Side-chain changes in a minibinder against a Sphingobacterium sigma factor domain protein

The target was a Sphingobacterium protein containing an RNA polymerase sigma factor 70 region 4 type 2 domain, and the sequence used may be only part of the full protein. Its site was built mostly from helices, with a long stretch of aliphatic and aromatic side chains bordered by charged and polar ones.

Target sequence: MLSTEYYFNKYFLQLSVFAFPWVGSEEIAKDIVQDAFIVLMGRQDLLQKGEPVIKSFLYSAVKNIAMNIKRRNVVFDRVRSQFNPDQPDDNDILDNLINAELIGALHRELNELPEGCQRICRLIYLDGMKYDEVAQELNVSVNTVKTQRMRAINLLKRKFLSLLLTFFTL

The starting design was a minibinder of 69 residues: GKTKEEKAQEELEKIKEKLRAFKRAYFKYKREGTEESLKEAEKAPDELFEQLMNALYRAALVLNPGYNQ

Predicted complex (target, then binder):
Amino acid sequence: MLSTEYYFNKYFLQLSVFAFPWVGSEEIAKDIVQDAFIVLMGRQDLLQKGEPVIKSFLYSAVKNIAMNIKRRNVVFDRVRSQFNPDQPDDNDILDNLINAELIGALHRELNELPEGCQRICRLIYLDGMKYDEVAQELNVSVNTVKTQRMRAINLLKRKFLSLLLTFFTL
Amino acid sequence: GKTKEEKAQEELEKIKEKLRAFKRAYFKYKREGTEESLKEAEKAPDELFEQLMNALYRAALVLNPGYNQ
């Protein structure tokens, strides 16, 4: 049986990404996710049922809280009018879920990469650095940067393609 | 200018668009089964994956900058 802390560390980011389109606020999205985990902490019965049940509970709780806030609070109009002026429907919920799952999975896999290629991937993809800038930062050749990036991409693609195929069969 | 939240929303929409494009290429290969469609389905994931990685982590970093210290 895994702890609430384990699930918090694993799912906090992707649940925040999931909530964000409805509320348009980073801080409100994070607050919603924290509230969902407070509810989970009081549900030891769920913690015994395994990760898929807990994951489903967390997504449902976050969705319900976020949609209630959206209905009561029109102050988010600026963000919604730029990206999504209409209310989400069932297809938007599924798209948001898929987005959250991919971001969570890729972020976890990036953090699990061997340290050398992880560092290079963080500089390229998180910091937006060009290959020659990364080479200078790490005091390695540009060819080393390209090789380590390719190693990272191959490792990430194995997990990513498996995950994508799962979503395409839904 | 655009806010941090508006940029994050745009990146999330870009991810959705690229996922739809990747899905179309993949199901085109499944439908047609040709070597040409397989080559496109294999080539599209490499380019799309790199673009998706750029969009995904930038959206995640904006939404959770303290988590990635």

All structures and effects on binding described here were computed, and none was measured.

The binder met the target with two helices. On the first, L19 lay against target I98, F22 against target L164 and F168, and R20 formed a salt bridge with target D95. On the second, F49, L52, M53 and Y57 faced largely nonpolar surface, while D46 and E50 paired with target K157 and R149, respectively. Each mutant was made from, and compared with, the best design so far, called the reference. At first this was the starting design.

Predicted affinity after F49W stood below that of the reference. Binder F49, on the second helix, had sat among target L106, I153, L156, K157 and F160. The tryptophan mutant could not be placed reliably on the target, so its contacts were unknown. A reasonable inference is that the larger indole did not fit a space suited to a phenyl ring.

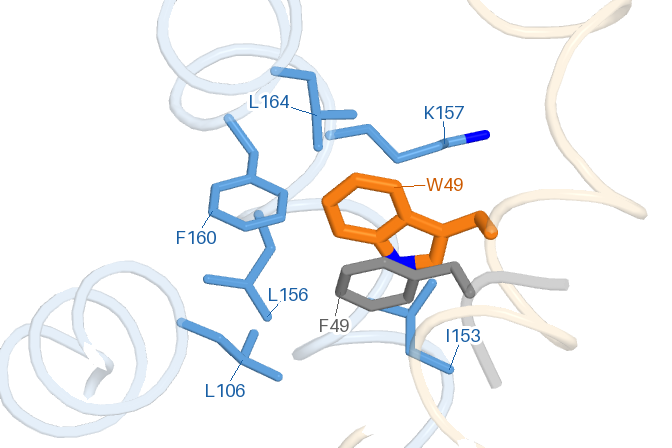
F49W is shown with the old side chain in gray, the new one in orange, and target residues including L106, I153 and F160 in blue. In every panel, a dashed line is a polar contact in that particular model; the text counts only contacts that most of the models share.

The binder was next changed by Y57F, with no net effect on predicted binding. On the second helix, the tyrosine had rested against target Y125 and L126. Phenylalanine kept both and added target L110, C121 and R122. Elsewhere, binder Y67 gained a hydrogen bond to target R122, and binder L63 lost its backbone hydrogen bond to target K30. The hydroxyl seemed dispensable, but the extra contacts brought no advantage, and the change was not kept.

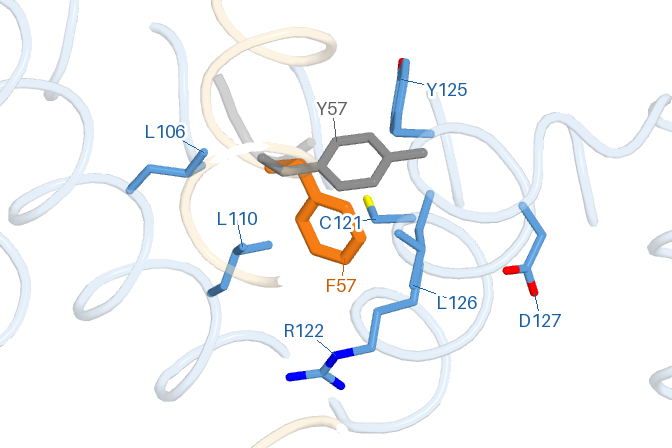
Y57F is shown beside target L110, C121, R122, Y125 and L126.

Applied to this binder, Y67W was predicted to be neutral for binding. In the loop after the second helix, either ring lay against target H107. Binder L52 picked up target I103, while binder Y57 lost touch with target Y125. The larger ring found no additional partner, which may be why it offered nothing over tyrosine, and the reference stayed as it was.

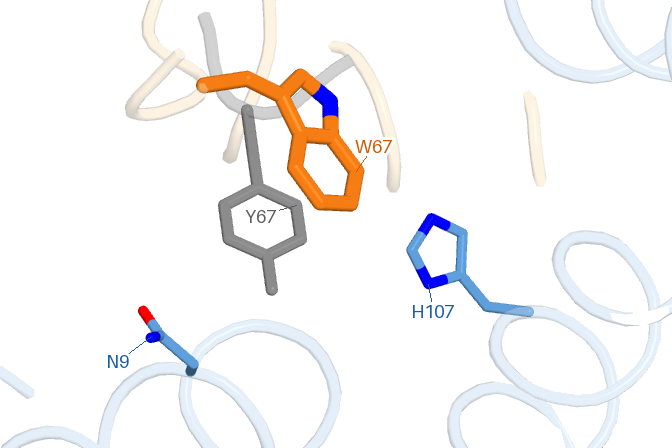
Y67W is shown with target N9 and H107.

The K23Q/F27W double change spared predicted affinity without raising it. Both positions lay on the first helix near target F168. Glutamine leaned on that ring as lysine had, whereas tryptophan made no lasting contact where phenylalanine had only grazed it. The contact from binder position 23 apparently did not require a positive charge. Neither change was carried forward.

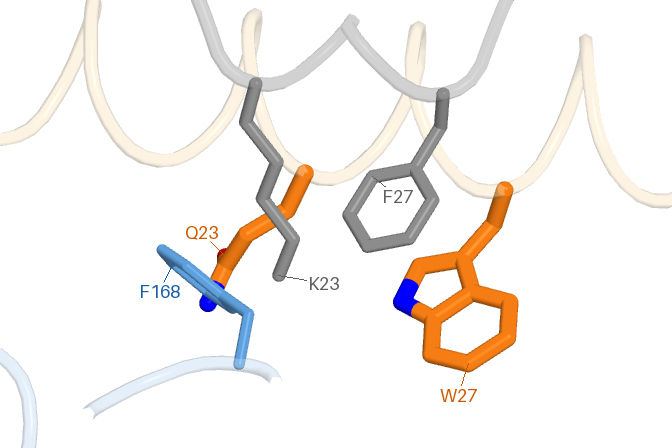
K23Q/F27W is shown next to target F168.

Judged against the reference, K23R conferred essentially no change in modelled binding. Arginine, like lysine, lay against target F168. Both offer a flexible carbon chain ending in a positive charge, so the similar result made chemical sense. Lysine was retained.

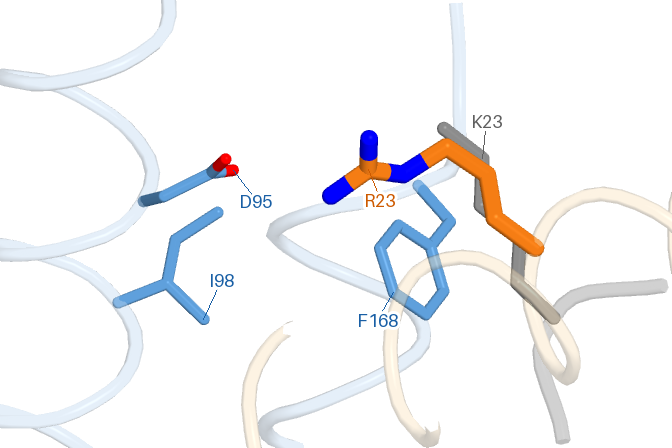
K23R is shown with target D95, I98 and F168.

Computed affinity after K16A stood about level with that of the reference. This lysine on the first helix had touched target D95 and hydrogen bonded to target N96, and alanine kept only the former contact. The hydrogen bond was probably worth little, as is common when a flexible polar side chain can interact with water instead. The reference was unchanged.

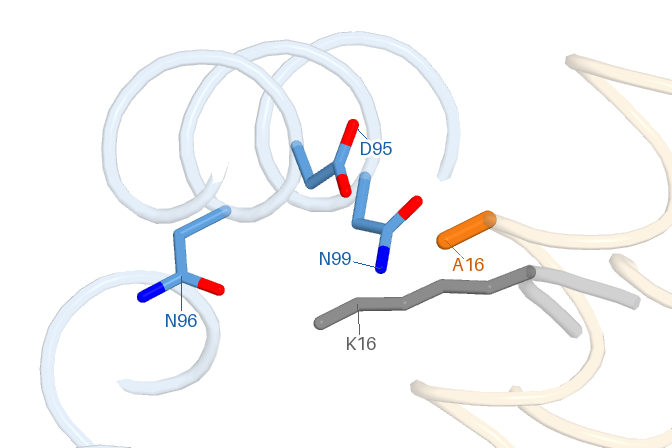
K16A is shown near target D95, N96 and N99.

The binder was changed by F49Y, and what followed for predicted binding was impairment. No dependable bound arrangement emerged to compare with that of phenylalanine. Tyrosine adds only a hydroxyl, but among target L106, I153, L156 and F160 that group may have lacked both room and a hydrogen bonding partner.

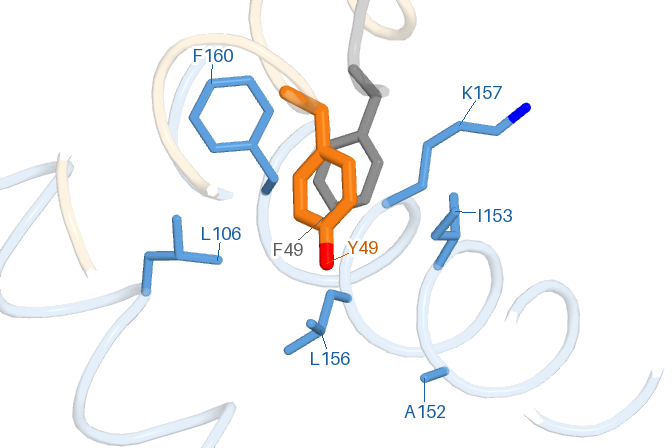
F49Y is shown among target L106, A152, I153, L156, K157 and F160.

Applied together, F22N/L61R were predicted to be detrimental to binding. Binder F22 on the first helix had covered target L164 and F168, while L61 on the second had no consistent partner. The mutant's position on the target was uncertain. Putting a small polar amide against hydrophobic surface was a plausible cause, but neither change was tested alone, so the arginine could also have contributed.

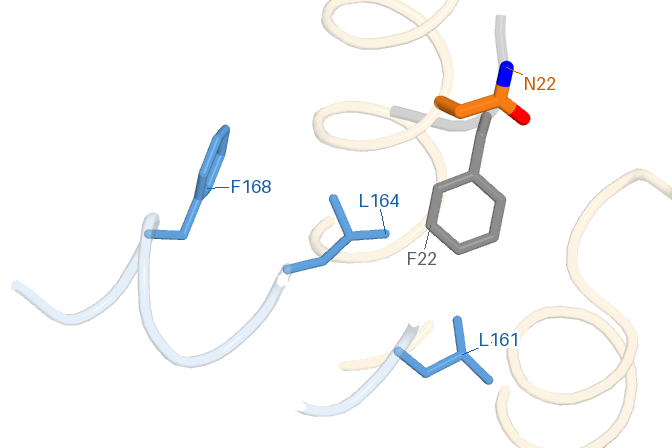
F22N is shown with target L161, L164 and F168.

The F49P change compromised predicted affinity, and again the complex was too uncertain to read contacts from. Proline removed the ring that had nestled against the target, and it can also distort a helix because it lacks a backbone amide hydrogen. Together with the tryptophan and tyrosine results, this suggested a site matched to the size and nonpolar character of phenylalanine. The starting design remained the reference.

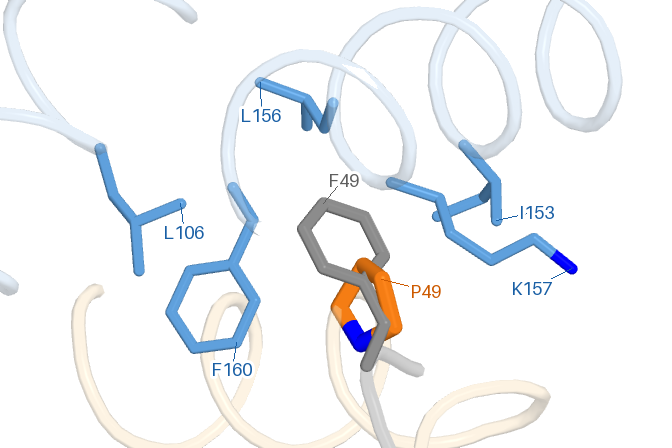
F49P is shown among target L106, I153, L156, K157 and F160.

Judged against the reference, L56T conferred greatly improved binding in the prediction. Leucine at this position on the second helix had only brushed target I103, whereas threonine settled against target I103, L106 and H107. Its neighbors gained too: binder M53 reached target L110, and binder Y57 reached target L110 and C121, although binder L63 lost its backbone hydrogen bond to target K30. A smaller residue making fuller contact suggested that leucine had been holding the helix away from the surface. This mutant became the reference.

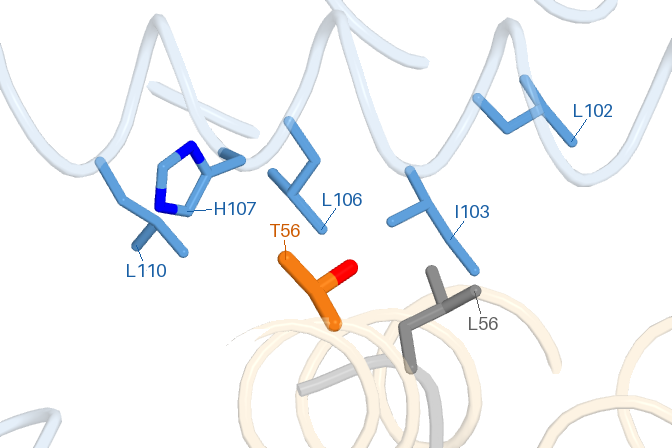
L56T is shown with target L102, I103, L106, H107 and L110.

Predicted affinity after M53V stood far below that of the new reference. From the second helix, methionine had extended to target L106, L110, C121, Y125 and L156, and valine retained only L110 and Y125. Contacts shifted elsewhere as well: binder T56 gained target L110, for example, while binder L12 lost a backbone hydrogen bond to target N99. The short, branched valine probably could not fill the space that methionine had reached into, so methionine stayed.

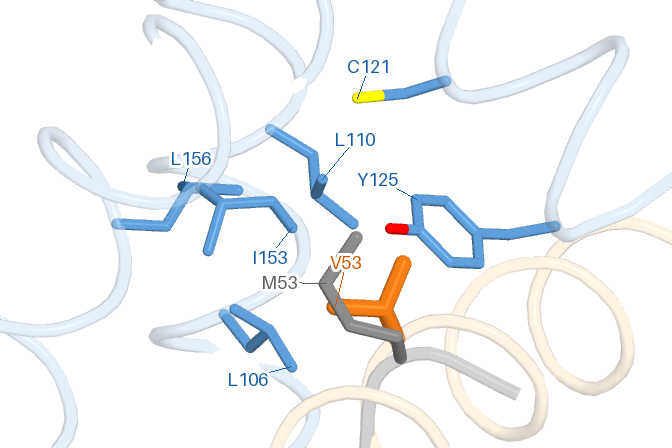
M53V is shown among target L106, L110, C121, Y125, I153 and L156.

The binder was changed by K23F, and a large impairment of predicted binding followed. Phenylalanine touched target F168 just as lysine had. Binder Y26 lost its contact with that ring, although binder E5, L19 and F22 gained target S25, L102 and L161, respectively. A rigid ring may have crowded its neighbor where flexible lysine, arginine and glutamine did not, but the contacts did not fully explain so large a loss.

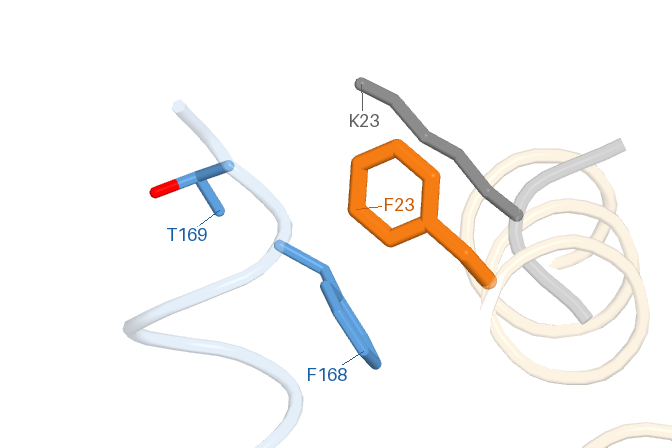
K23F is shown beside target F168 and T169.

Applied to the same reference, L52M/N64T was predicted to be detrimental to binding. On the second helix, methionine kept the leucine's contact with target L102 and added target I103 and F160. In the following loop, asparagine had skimmed target L13 and H107, and threonine skimmed only L13. Binder Q9 and L12 gained contacts around target F20, but binder L12 lost its backbone hydrogen bond to target N99, and binder I15 parted from target N99 and I103. Local gains thus seemed to come at the expense of the middle of the first helix. Neither change could be blamed alone, and both were dropped.

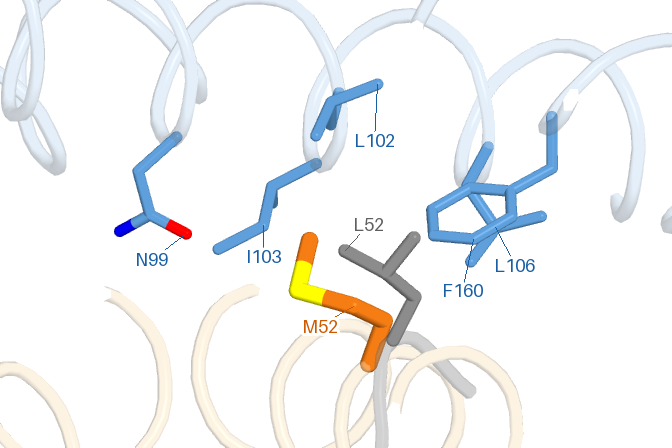
L52M is shown with target N99, L102, I103, L106 and F160.

The A60H change severely compromised computed affinity. Alanine, late in the second helix, had made only glancing contact with target L13 and H107. Histidine pressed against target H107 and hydrogen bonded to it, but binder Y67 lost that same partner. Despite some gains elsewhere, binder I15 also lost target I103, and binder L63 lost target V17. The new hydrogen bond apparently could not pay for the bulk added in a tight space.

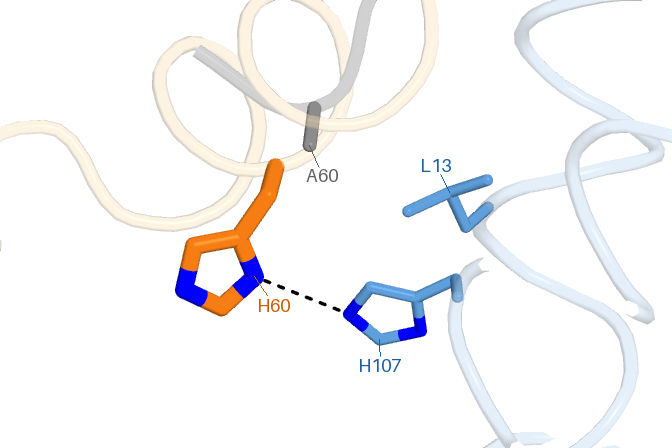
A60H is shown with target L13 and H107.

Judged against the reference, Q9R/I15L conferred much stronger predicted binding. Both changes lay on the first helix. Glutamine had rested on target P21, whereas arginine lay along target F20 and hydrogen bonded to the backbone of target F20 and V23. Backbone carbonyls near the end of a helix are good partners for a guanidinium group. Leucine kept the isoleucine's contacts with target N99 and I103, and binder E5, L12 and L19 gained target S25, F20 and L102, respectively. Arginine made the more visible difference, but leucine generally suits a helix better than isoleucine, and the credit belonged to the pair. Both joined L56T in the reference.

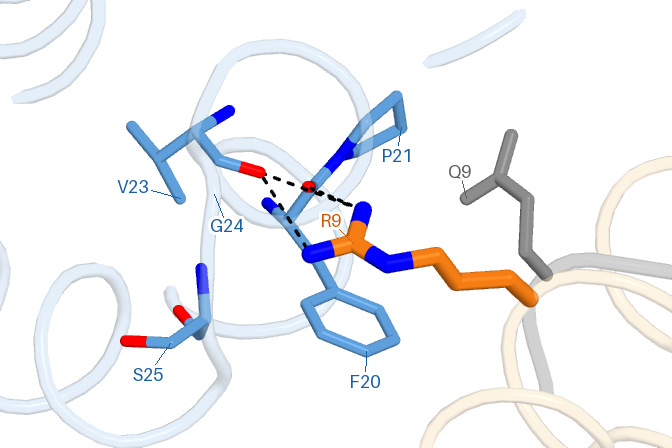
Q9R is shown beside target F20, P21, V23, G24 and S25.

Predicted affinity after P45F stood above that of this reference. Proline, in the second helix, had made no persistent contact with the target. Phenylalanine reached target K157, L161 and L164, extending the hydrophobic contact beside binder F49. Covering that surface probably helped, and removing a proline may also have steadied the helix. The change was kept.

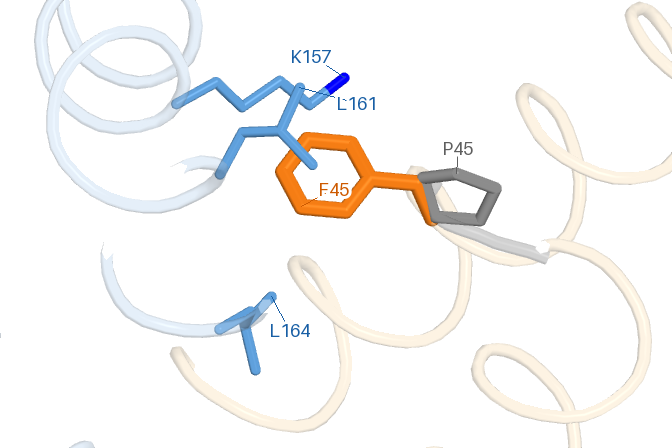
P45F is shown with target K157, L161 and L164.

The best design overall carried Q9R/I15L/P45F/L56T. It ranked far above the start in predicted binding, and its interface was modelled with confidence.

Final sequence: GKTKEEKAREELEKLKEKLRAFKRAYFKYKREGTEESLKEAEKAFDELFEQLMNATYRAALVLNPGYNQ

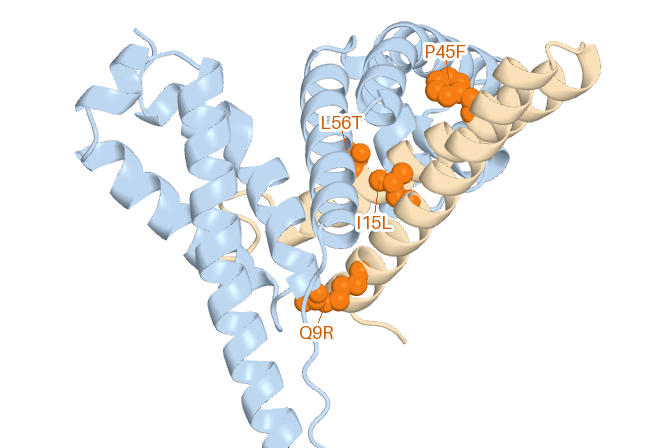
The whole final complex is shown with the target in pale blue, the binder in pale orange, and the side chains that differ from the start as orange spheres.

Against this target, the predictions favored a closely fitted, mostly nonpolar face on the binder's second helix. That meant phenylalanine at 49 against target I153, L156 and F160, a long methionine at 53 reaching from target L106 to Y125, a compact threonine at 56 against target I103 and H107, and phenylalanine at 45 over target L161 and L164. Either tyrosine or phenylalanine served at binder position 57. On the first helix, they favored arginine at 9, bonded to the target backbone, together with leucine at 15, and the best design retained F22 against target L164 and F168. Binder positions 16 and 67 tolerated the changes tried.

The predictions disfavored tryptophan, tyrosine or proline at binder position 49, a short valine at 53, a bulky histidine at 60, and phenylalanine in place of a flexible polar residue at 23, as well as the pairs F22N/L61R and L52M/N64T. Added contacts at one position were not enough, and the favored side chains were those that fitted their own space while leaving both helices seated on the target.